# Fitting a minibinder to a tetratricopeptide repeat protein

A lone phenylalanine stands out among the aliphatic and polar side chains of a mostly helical site on our target, a tetratricopeptide repeat-containing protein from Actinomycetes.

The target sequence, possibly a single domain: MGRVHEAIALYEQVLVNAERVLGPDHPDALIFRSSLAGAYEAIGRVHEAIALYEQVLVNAERVLGPDHPNTVAARNNLAVAYHGVGRFGEAIALYERAIRDRERIFGAEHPSVLNSRSNLAGA

The starting minibinder, 69 residues long: SSSFDSIKDILSILLEMYEEELKKLEEFAKEIAKSDDDEEKKLKEKFRKMLKRTAIIIEMFFSVMEELQ

A model of the two together, with the target as the first chain:
């Protein structure tokens, strides 16, 4: 399984180059950072994944806005990661934020709001 | 099993392709740093296409890895 660690190290170098060339706030660079976080999560390095997801969410909210689909996805990814390590209070806070934002945009009875409430109930 | 050995061979090929793509990206990033403003936009777009190709190779690597689990 040394191949997995080698692949992660190479991906980290790809991210460095992407951020250098495009800027760390560029949407494509944020997508690659999120992908690296997913790779960390897949191999059980969940705390490193959370750190990257937190960075992605902060940057996406600032650059793309809180309602942008990529920002919404980043918030969900972080909430799922928090739930996975037992940080339920933090996961619930993000799900509650997602419900408030969807109610503001779509109305309380929209399927996406009902789905967000279902995710919160599971937390 | 021979299926398990074939998956390891595929992973090795993907990793070699990934290393090769990384070298190209690093060389191209140096070229962008030396470019003037008129050329930079065109080179950055080419760089973005190279990144997308590299991401596909990475996704293939991790997809194949899941077959071993």
């Amino acid at each position: 399984m040394g191949r997995v660690h080698e692949a992660i190290a190479l991906y980290e170098q790809v991210l460095v180059n992407a951020e250098r060339v495009l800027g760390p706030d560029h949407p494509d660079a944020l997508i690659f950072r999120s992908s690296l976080a997913g790779a960390y999560e897949a191999i059980g390095r969940v705390h490193e994944a959370i750190a990257l997801y937190e960075q992605v969410l902060v940057n996406a909210e600032r650059v793309l806005g809180p309602d942008h689909p990529n920002t919404v996805a980043a918030r969900n990814n972080l909430a799922v990661a928090y739930h996975g390590v037992g940080r339920f209070g933090e996961a619930i806070a993000l799900y509650e934020r997602a419900i408030r934002d969807r109610e503001r945009i779509f109305g309380a009875e929209h399927p996406s709001v009902l789905n967000s409430r279902s995710n919160l109930a599971g937390a | 099993s021979s299926s398990f050995d074939s998956i390891k061979d595929i992973l090795s090929i993907l990793l070699e392709m990934y290393e090769e793509e990384l070298k190209k990206l690093e060389e191209f990033a140096k070229e962008i740093a030396k470019s003037d403003d008129d050329e930079e936009k065109k080179l950055k777009e080419k760089f973005r296409k190279m990144l997308k190709r590299t991401a596909i190779i990475i996704e293939m690597f991790f997809s194949v890895m899941e077959e071993l689990q």

Every structure and binding outcome here is a computational estimate, and none has been measured. Each mutant is made from and compared with the best design so far, the incumbent, and its swaps carry forward only if it takes over. Target residues are labelled as such; all others are the binder's.

## K to N at position 8, E to R at position 19

What do these two charge changes in helix 1 do?

Result: They are expected to help, and both are kept. The starting design cannot be placed reliably on the target, whereas the mutant docks with R19 in a salt bridge to target E6 and N8 grazing target R3. Both swaps may relieve repulsion between like charges, so neither gets sole credit.

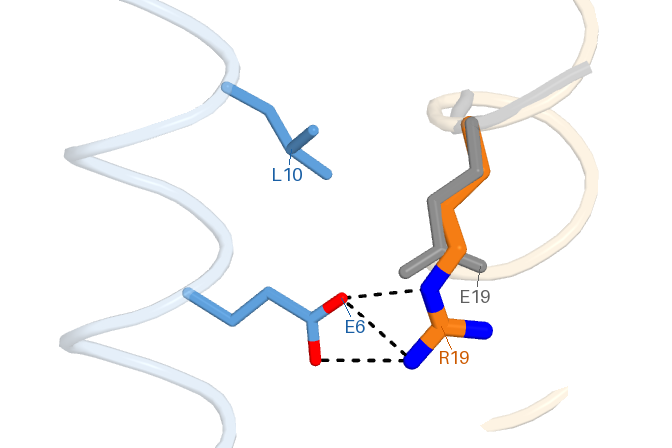
E to R at position 19, with the old side chain gray, the new one orange, and target E6 and L10 blue. In every panel, a dashed line is a polar contact in that particular model; the description keeps to bonds found in a majority of the models.

## A to R at position 55

How does a long, charged side chain fare here in helix 2?

Result: The swap is predicted to be beneficial and joins the incumbent. A55 meets only target F32, while R55 also reaches target I31, probably because arginine's hydrocarbon stem can cover more nonpolar surface. Elsewhere, L11 gains contact with target R3, and R48 with target H26.

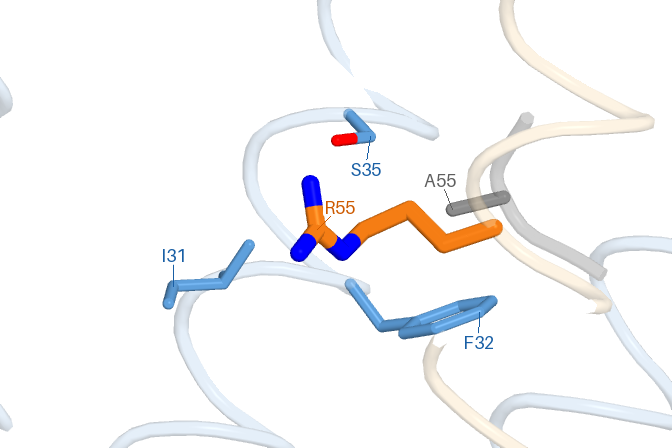
A to R at position 55, beside target I31, F32 and S35.

## L to I at position 11, E to M at position 26

What comes of moving a branch and removing a charge in helix 1?

Result: The pair is expected to hurt and is dropped. I11 rests against target R3 as leucine does, and M26 skims target Q13 and N17 as glutamate does. These contacts do not explain the decline.

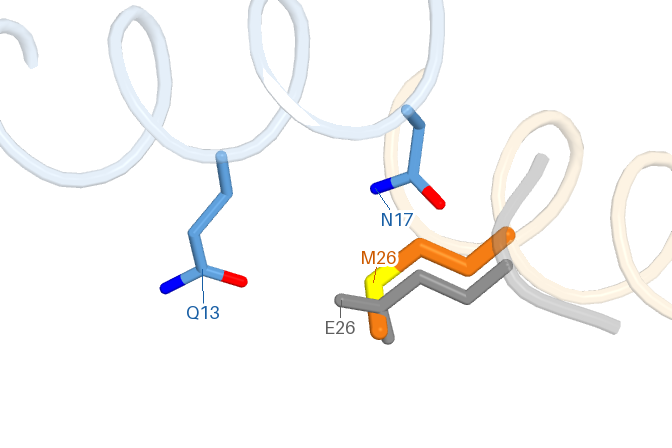
E to M at position 26, near target Q13 and N17.

## F to I at position 47, F to M at position 61

Can other hydrophobic side chains replace two rings in helix 2?

Result: This is predicted to be strongly deleterious, so the incumbent stays. F47 covers target N17, A18, V21 and L22, and F61 covers target R3, V4 and A7. The mutant has no dependable docking position, suggesting that one or both patches need a ring's breadth.

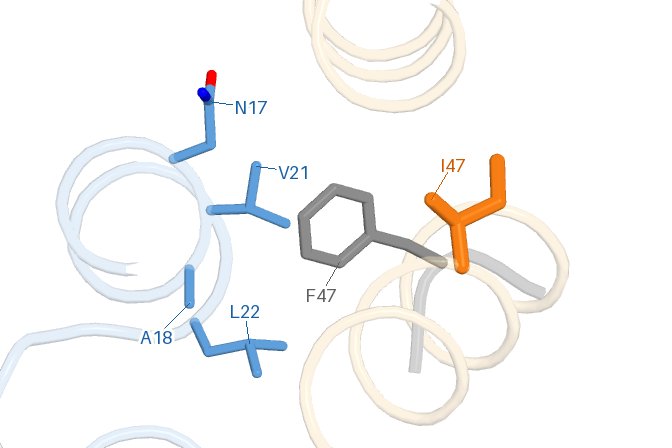
F to I at position 47, laid onto the incumbent's pose by target N17, A18, V21 and L22.

## I to L at position 58

Does the branch point of this helix 2 side chain matter?

Result: The swap is predicted to be neutral and is not kept. Either isomer lies against target Y11 and F32. R55 gains target S35 and F62 gains target I43, while Y18 loses target A7, shifts that may offset one another.

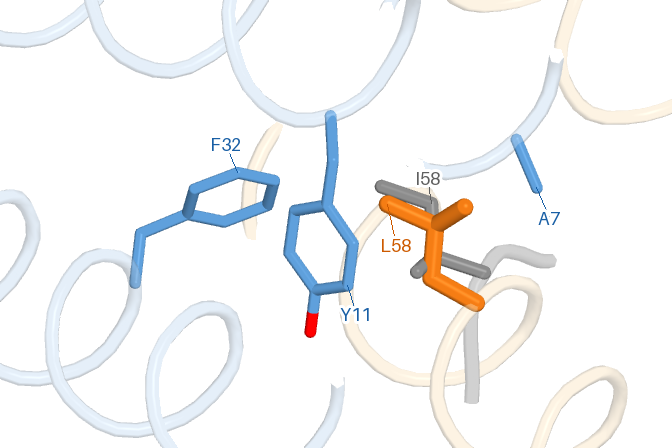
I to L at position 58, with target A7, Y11 and F32.

## R to S at position 55, F to H at position 62

What follows when helix 2 takes a serine and a histidine?

Result: The swaps are expected to hurt greatly and are discarded. In the incumbent, R55 leans on target I31 and F32, and F62 nestles among target A7, I8, Y11 and A39. The mutant's placement is uncertain. Serine may be too short, histidine too polar for that largely nonpolar patch, or both.

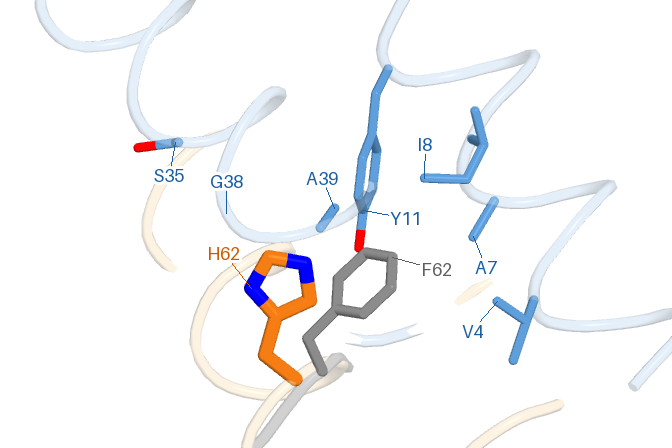
F to H at position 62, among target A7, I8, Y11 and A39.

## K to E at position 44, F to L at position 47

How does the early part of helix 2 respond to this pair?

Result: A strongly deleterious effect is predicted, and neither swap survives. K44 touches target V21 and hydrogen-bonds to its backbone, beside the patch under F47. Glutamate cannot donate that bond and leucine offers less surface; either could explain why no reliable complex emerges.

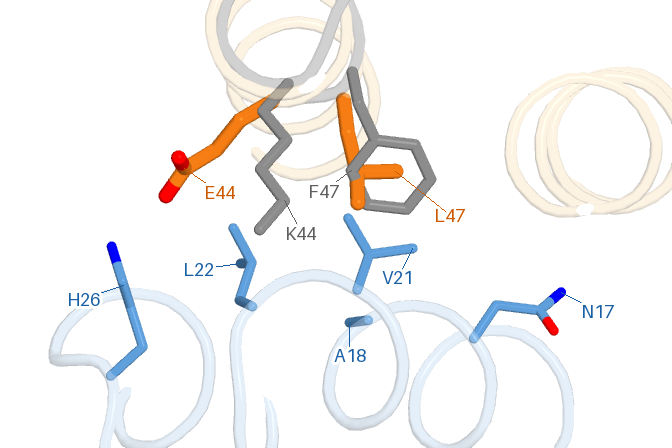
F to L at position 47 and K to E at position 44, near target N17, A18, V21 and L22.

## Y to L at position 18, A to D at position 33

What if helix 1 gives up a ring and takes on an acid?

Result: This is expected to help, and the mutant takes over. Y18 contacts target A7, L10, Y11 and V14, hydrogen-bonding to the target backbone at L10 and Y11, while L18 retains only target L10. However, D33 forms a salt bridge with target R20, where alanine has no steady partner. The bridge may outweigh the lost contacts, or the bulky tyrosine may fit less comfortably than it appears to.

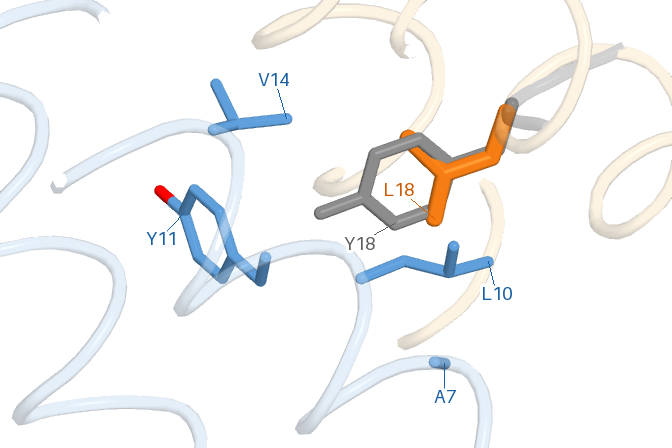
Y to L at position 18, facing target A7, L10, Y11 and V14.

## R to Q at position 19

Does this helix 1 position need its positive charge?

Result: Little change is expected, and R19 stays. Glutamine replaces the salt bridge to target E6 with a hydrogen bond and still touches target L10. A long hydrogen-bond donor seems sufficient.

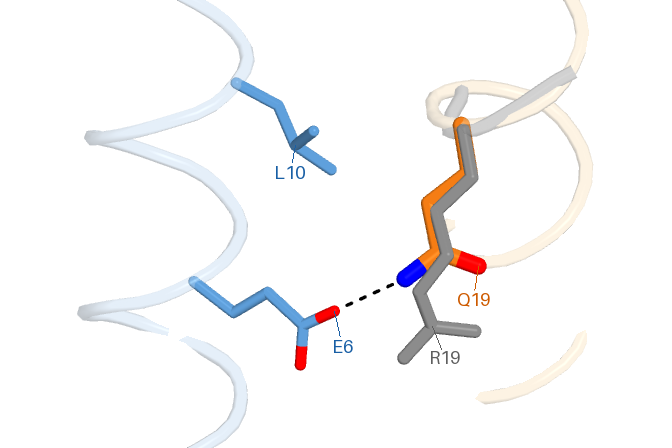
R to Q at position 19, beside target E6 and L10.

## E to D at position 26, I to T at position 32, R to K at position 48, E to H at position 66

How do four swaps across both helices add up?

Result: Together they are predicted to be deleterious and are set aside. R48 contacts target L22 and H26 and forms a salt bridge with target D28; lysine keeps only the first contact, perhaps for lack of arginine's broad, flat tip. D26 and T32 remain marginal, near target N17 and V21 respectively, and position 66 has no steady partner either way. Position 48 is a plausible but unproven cause.

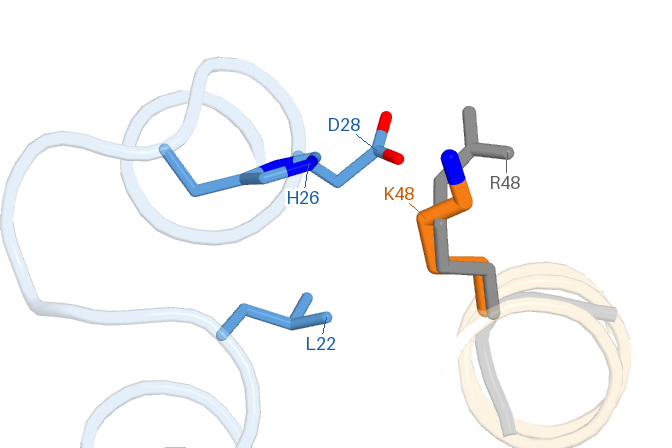
R to K at position 48, with target L22, H26 and D28.

## E to H at position 59, F to Q at position 61

What do a histidine and an amide bring to helix 2?

Result: They are expected to hurt, leaving the incumbent in place. Position 59 only brushes target S35 in either form. Q61 trades the ring's packing against target R3, V4 and A7 for glancing contact with target A7 and Y11, and L15 loses target R3. Reduced nonpolar burial is a likely explanation.

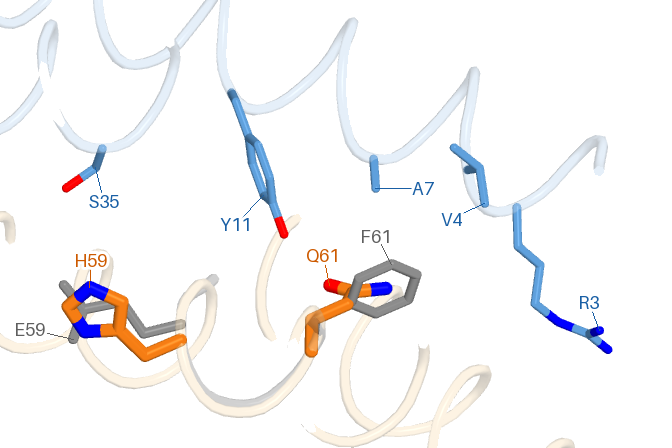
F to Q at position 61 and E to H at position 59, with target R3, V4, A7, Y11 and S35.

## L to E at position 22, T to V at position 54

What happens when helix 1 gains polarity and helix 2 sheds some?

Result: The prediction is strongly deleterious, and the mutant is dropped. L22 lies against target Q13 and V14, and T54 meets the same valine. With both swapped, no convincing docking is found. Burying a charge beside valine may be costly, although losing threonine's hydroxyl could also matter.

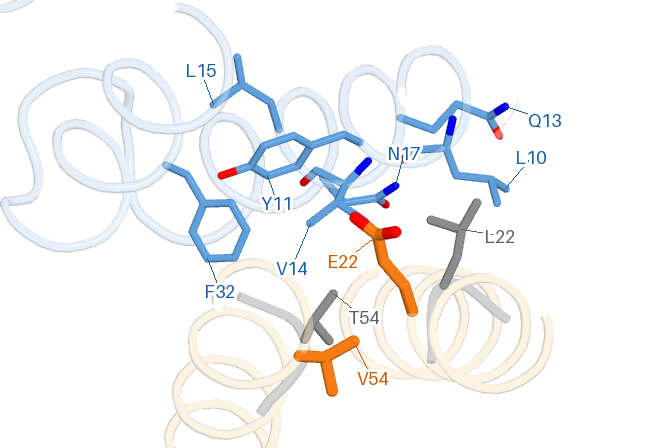
L to E at position 22 and T to V at position 54, laid onto the incumbent's pose near target Q13 and V14.

## E to S at position 26, F to L at position 47

What does a smaller side chain on each helix do?

Result: This pair is expected to hurt badly and is not kept. S26 loses a faint touch on target Q13, and L47 holds target V21 and L22 but loses target N17 and A18. K44's backbone bond to target V21 disappears, as does R48's packing against target L22 and H26. New contacts from L25 to target N17 and F62 to target I43 apparently cannot compensate. The ring may help seat its neighbours.

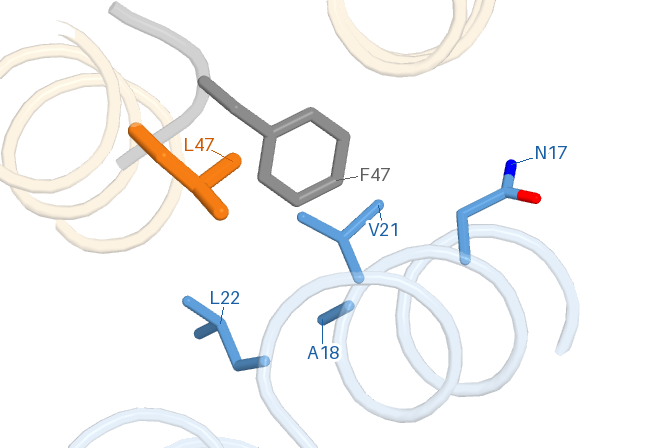
F to L at position 47, against target N17, A18, V21 and L22.

## S to D at position 12, I to L at position 58

How does leucine at 58 fare alongside a new acid in helix 1?

Result: The combination is predicted to be beneficial and becomes the incumbent. Where serine hardly reaches target R3, D12 forms a salt bridge. I58 now contacts only target Y11, and leucine adds target F32. L51 also gains target D28, F62 gains target Y11, and E59 hydrogen-bonds to target S35. Leucine's earlier neutrality points toward D12, but the surrounding design has changed.

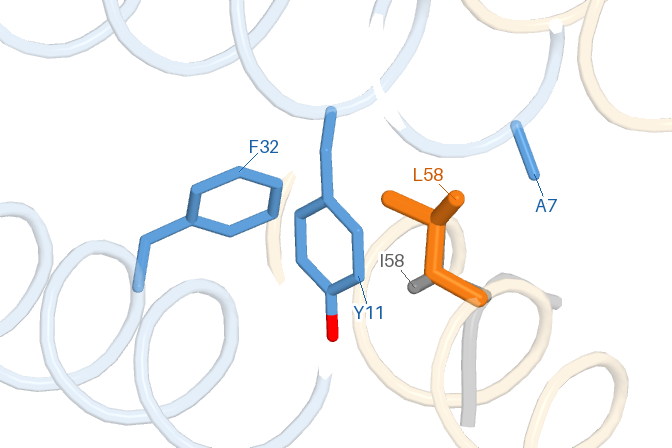
I to L at position 58, near target A7, Y11 and F32.

## M to Y at position 65

Does a ring near the end of helix 2 make a difference?

Result: It is predicted to be neutral, so methionine stays. Tyrosine keeps target V4 and adds target I43, showing that an extra contact need not improve a design.

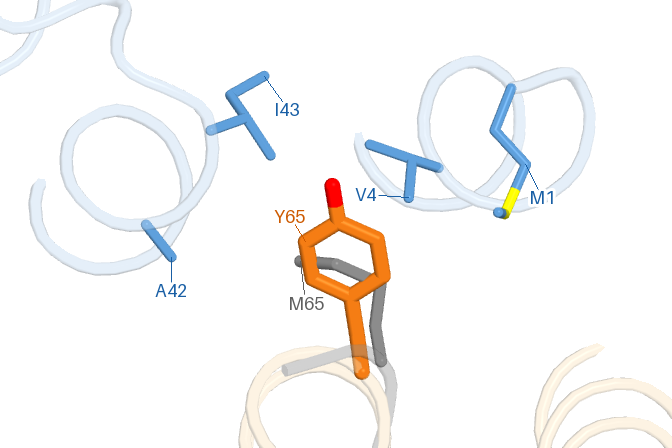
M to Y at position 65, among target M1, V4, A42 and I43.

## L to Q at position 11, L to D at position 15, F to I at position 47, L to V at position 58

What is the effect of exchanging these four hydrophobic residues?

Result: The set is expected to hurt severely and is discarded. L11 meets target R3, L15 spans target R3, E6 and A7, and F47 and L58 cover their usual patches. The mutant cannot be docked with confidence. Aspartate may repel target E6, while the smaller I47 and V58 may leave gaps.

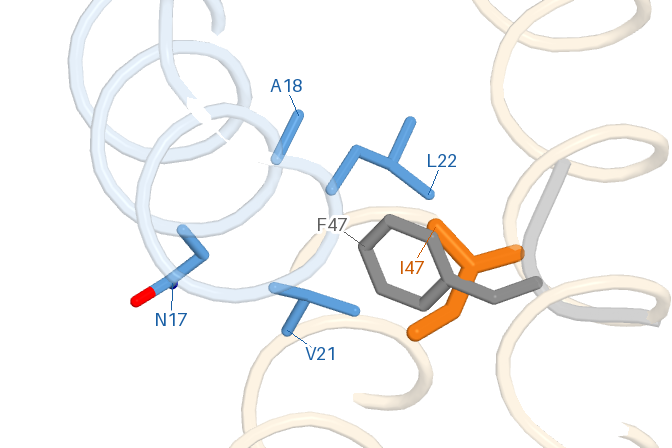
F to I at position 47, with target N17, A18, V21 and L22.

## L to H at position 22, M to T at position 50, K to R at position 52, M to Y at position 65

How does tyrosine at 65 do with three companions?

Result: The group is expected to help, and all four carry forward. H22 preserves leucine's contacts with target L10, Q13 and V14 and adds a hydrogen bond to that glutamine; unlike glutamate, histidine can readily sit there uncharged. R52 forms a salt bridge with target D28, where lysine has no steady partner. Y65 again adds target I43, and position 50 stays out of steady contact. Since Y65 alone is neutral, the gain probably involves the other swaps.

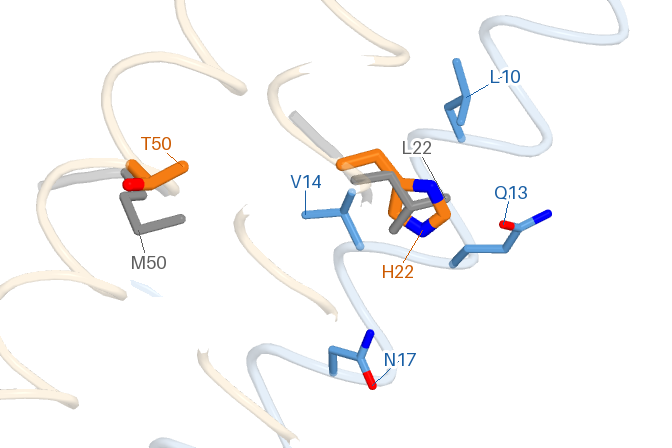
L to H at position 22 and M to T at position 50, with target L10, Q13, V14 and N17.

## R to T at position 48

Can a short polar residue stand in for this helix 2 arginine?

Result: A neutral effect is predicted, and the incumbent stands. T48 touches target D28 but gives up the salt bridge, along with target L22 and H26. R52 now also rests against target D28 and may cushion the loss.

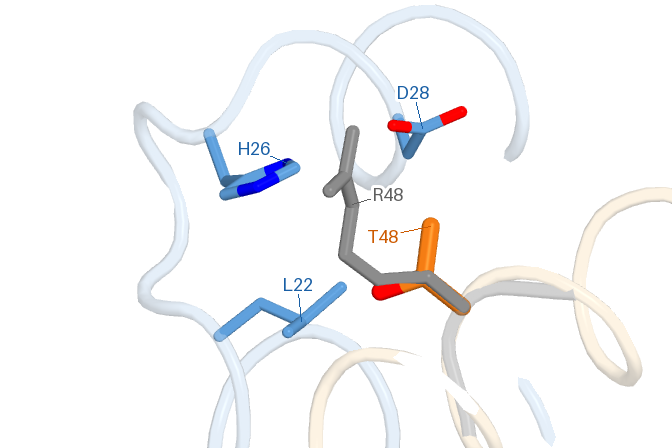
R to T at position 48, near target L22, H26 and D28.

## What this target wants from a binder

The best design is the mutant that introduces H22, T50, R52 and Y65, and it is predicted to bind far better than the start: SSSFDSINDILDILLEMLREEHKKLEEFAKEIDKSDDDEEKKLKEKFRKTLRRTRIILEMFFSVYEELQ

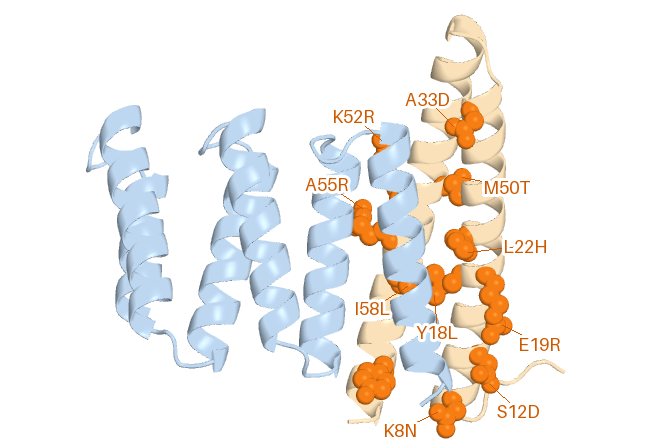
The final complex, with the target pale blue, the binder pale orange and side chains that differ from the start as orange spheres.

The predictions favor a hydrophobic face on helix 2: F47 over target N17, A18, V21 and L22; leucine or isoleucine at 58 by target Y11 and F32; and F61 and F62 around target A7. On helix 1, they favor keeping L11 and L15 against target R3, with leucine or histidine at 22 over target V14.

Around that core, they favor complementary polar groups: D12 for target R3, arginine or glutamine at 19 for target E6, D33 for target R20, K44 for the backbone of target V21, and an arginine within reach of target D28. R55, lying across target I31 and F32, is the one predicted gain traced to a single swap.

The predictions argue against replacing the phenylalanines, especially F47, and against acids at 15, 22 or 44, though each of these warnings comes from mutants with several swaps.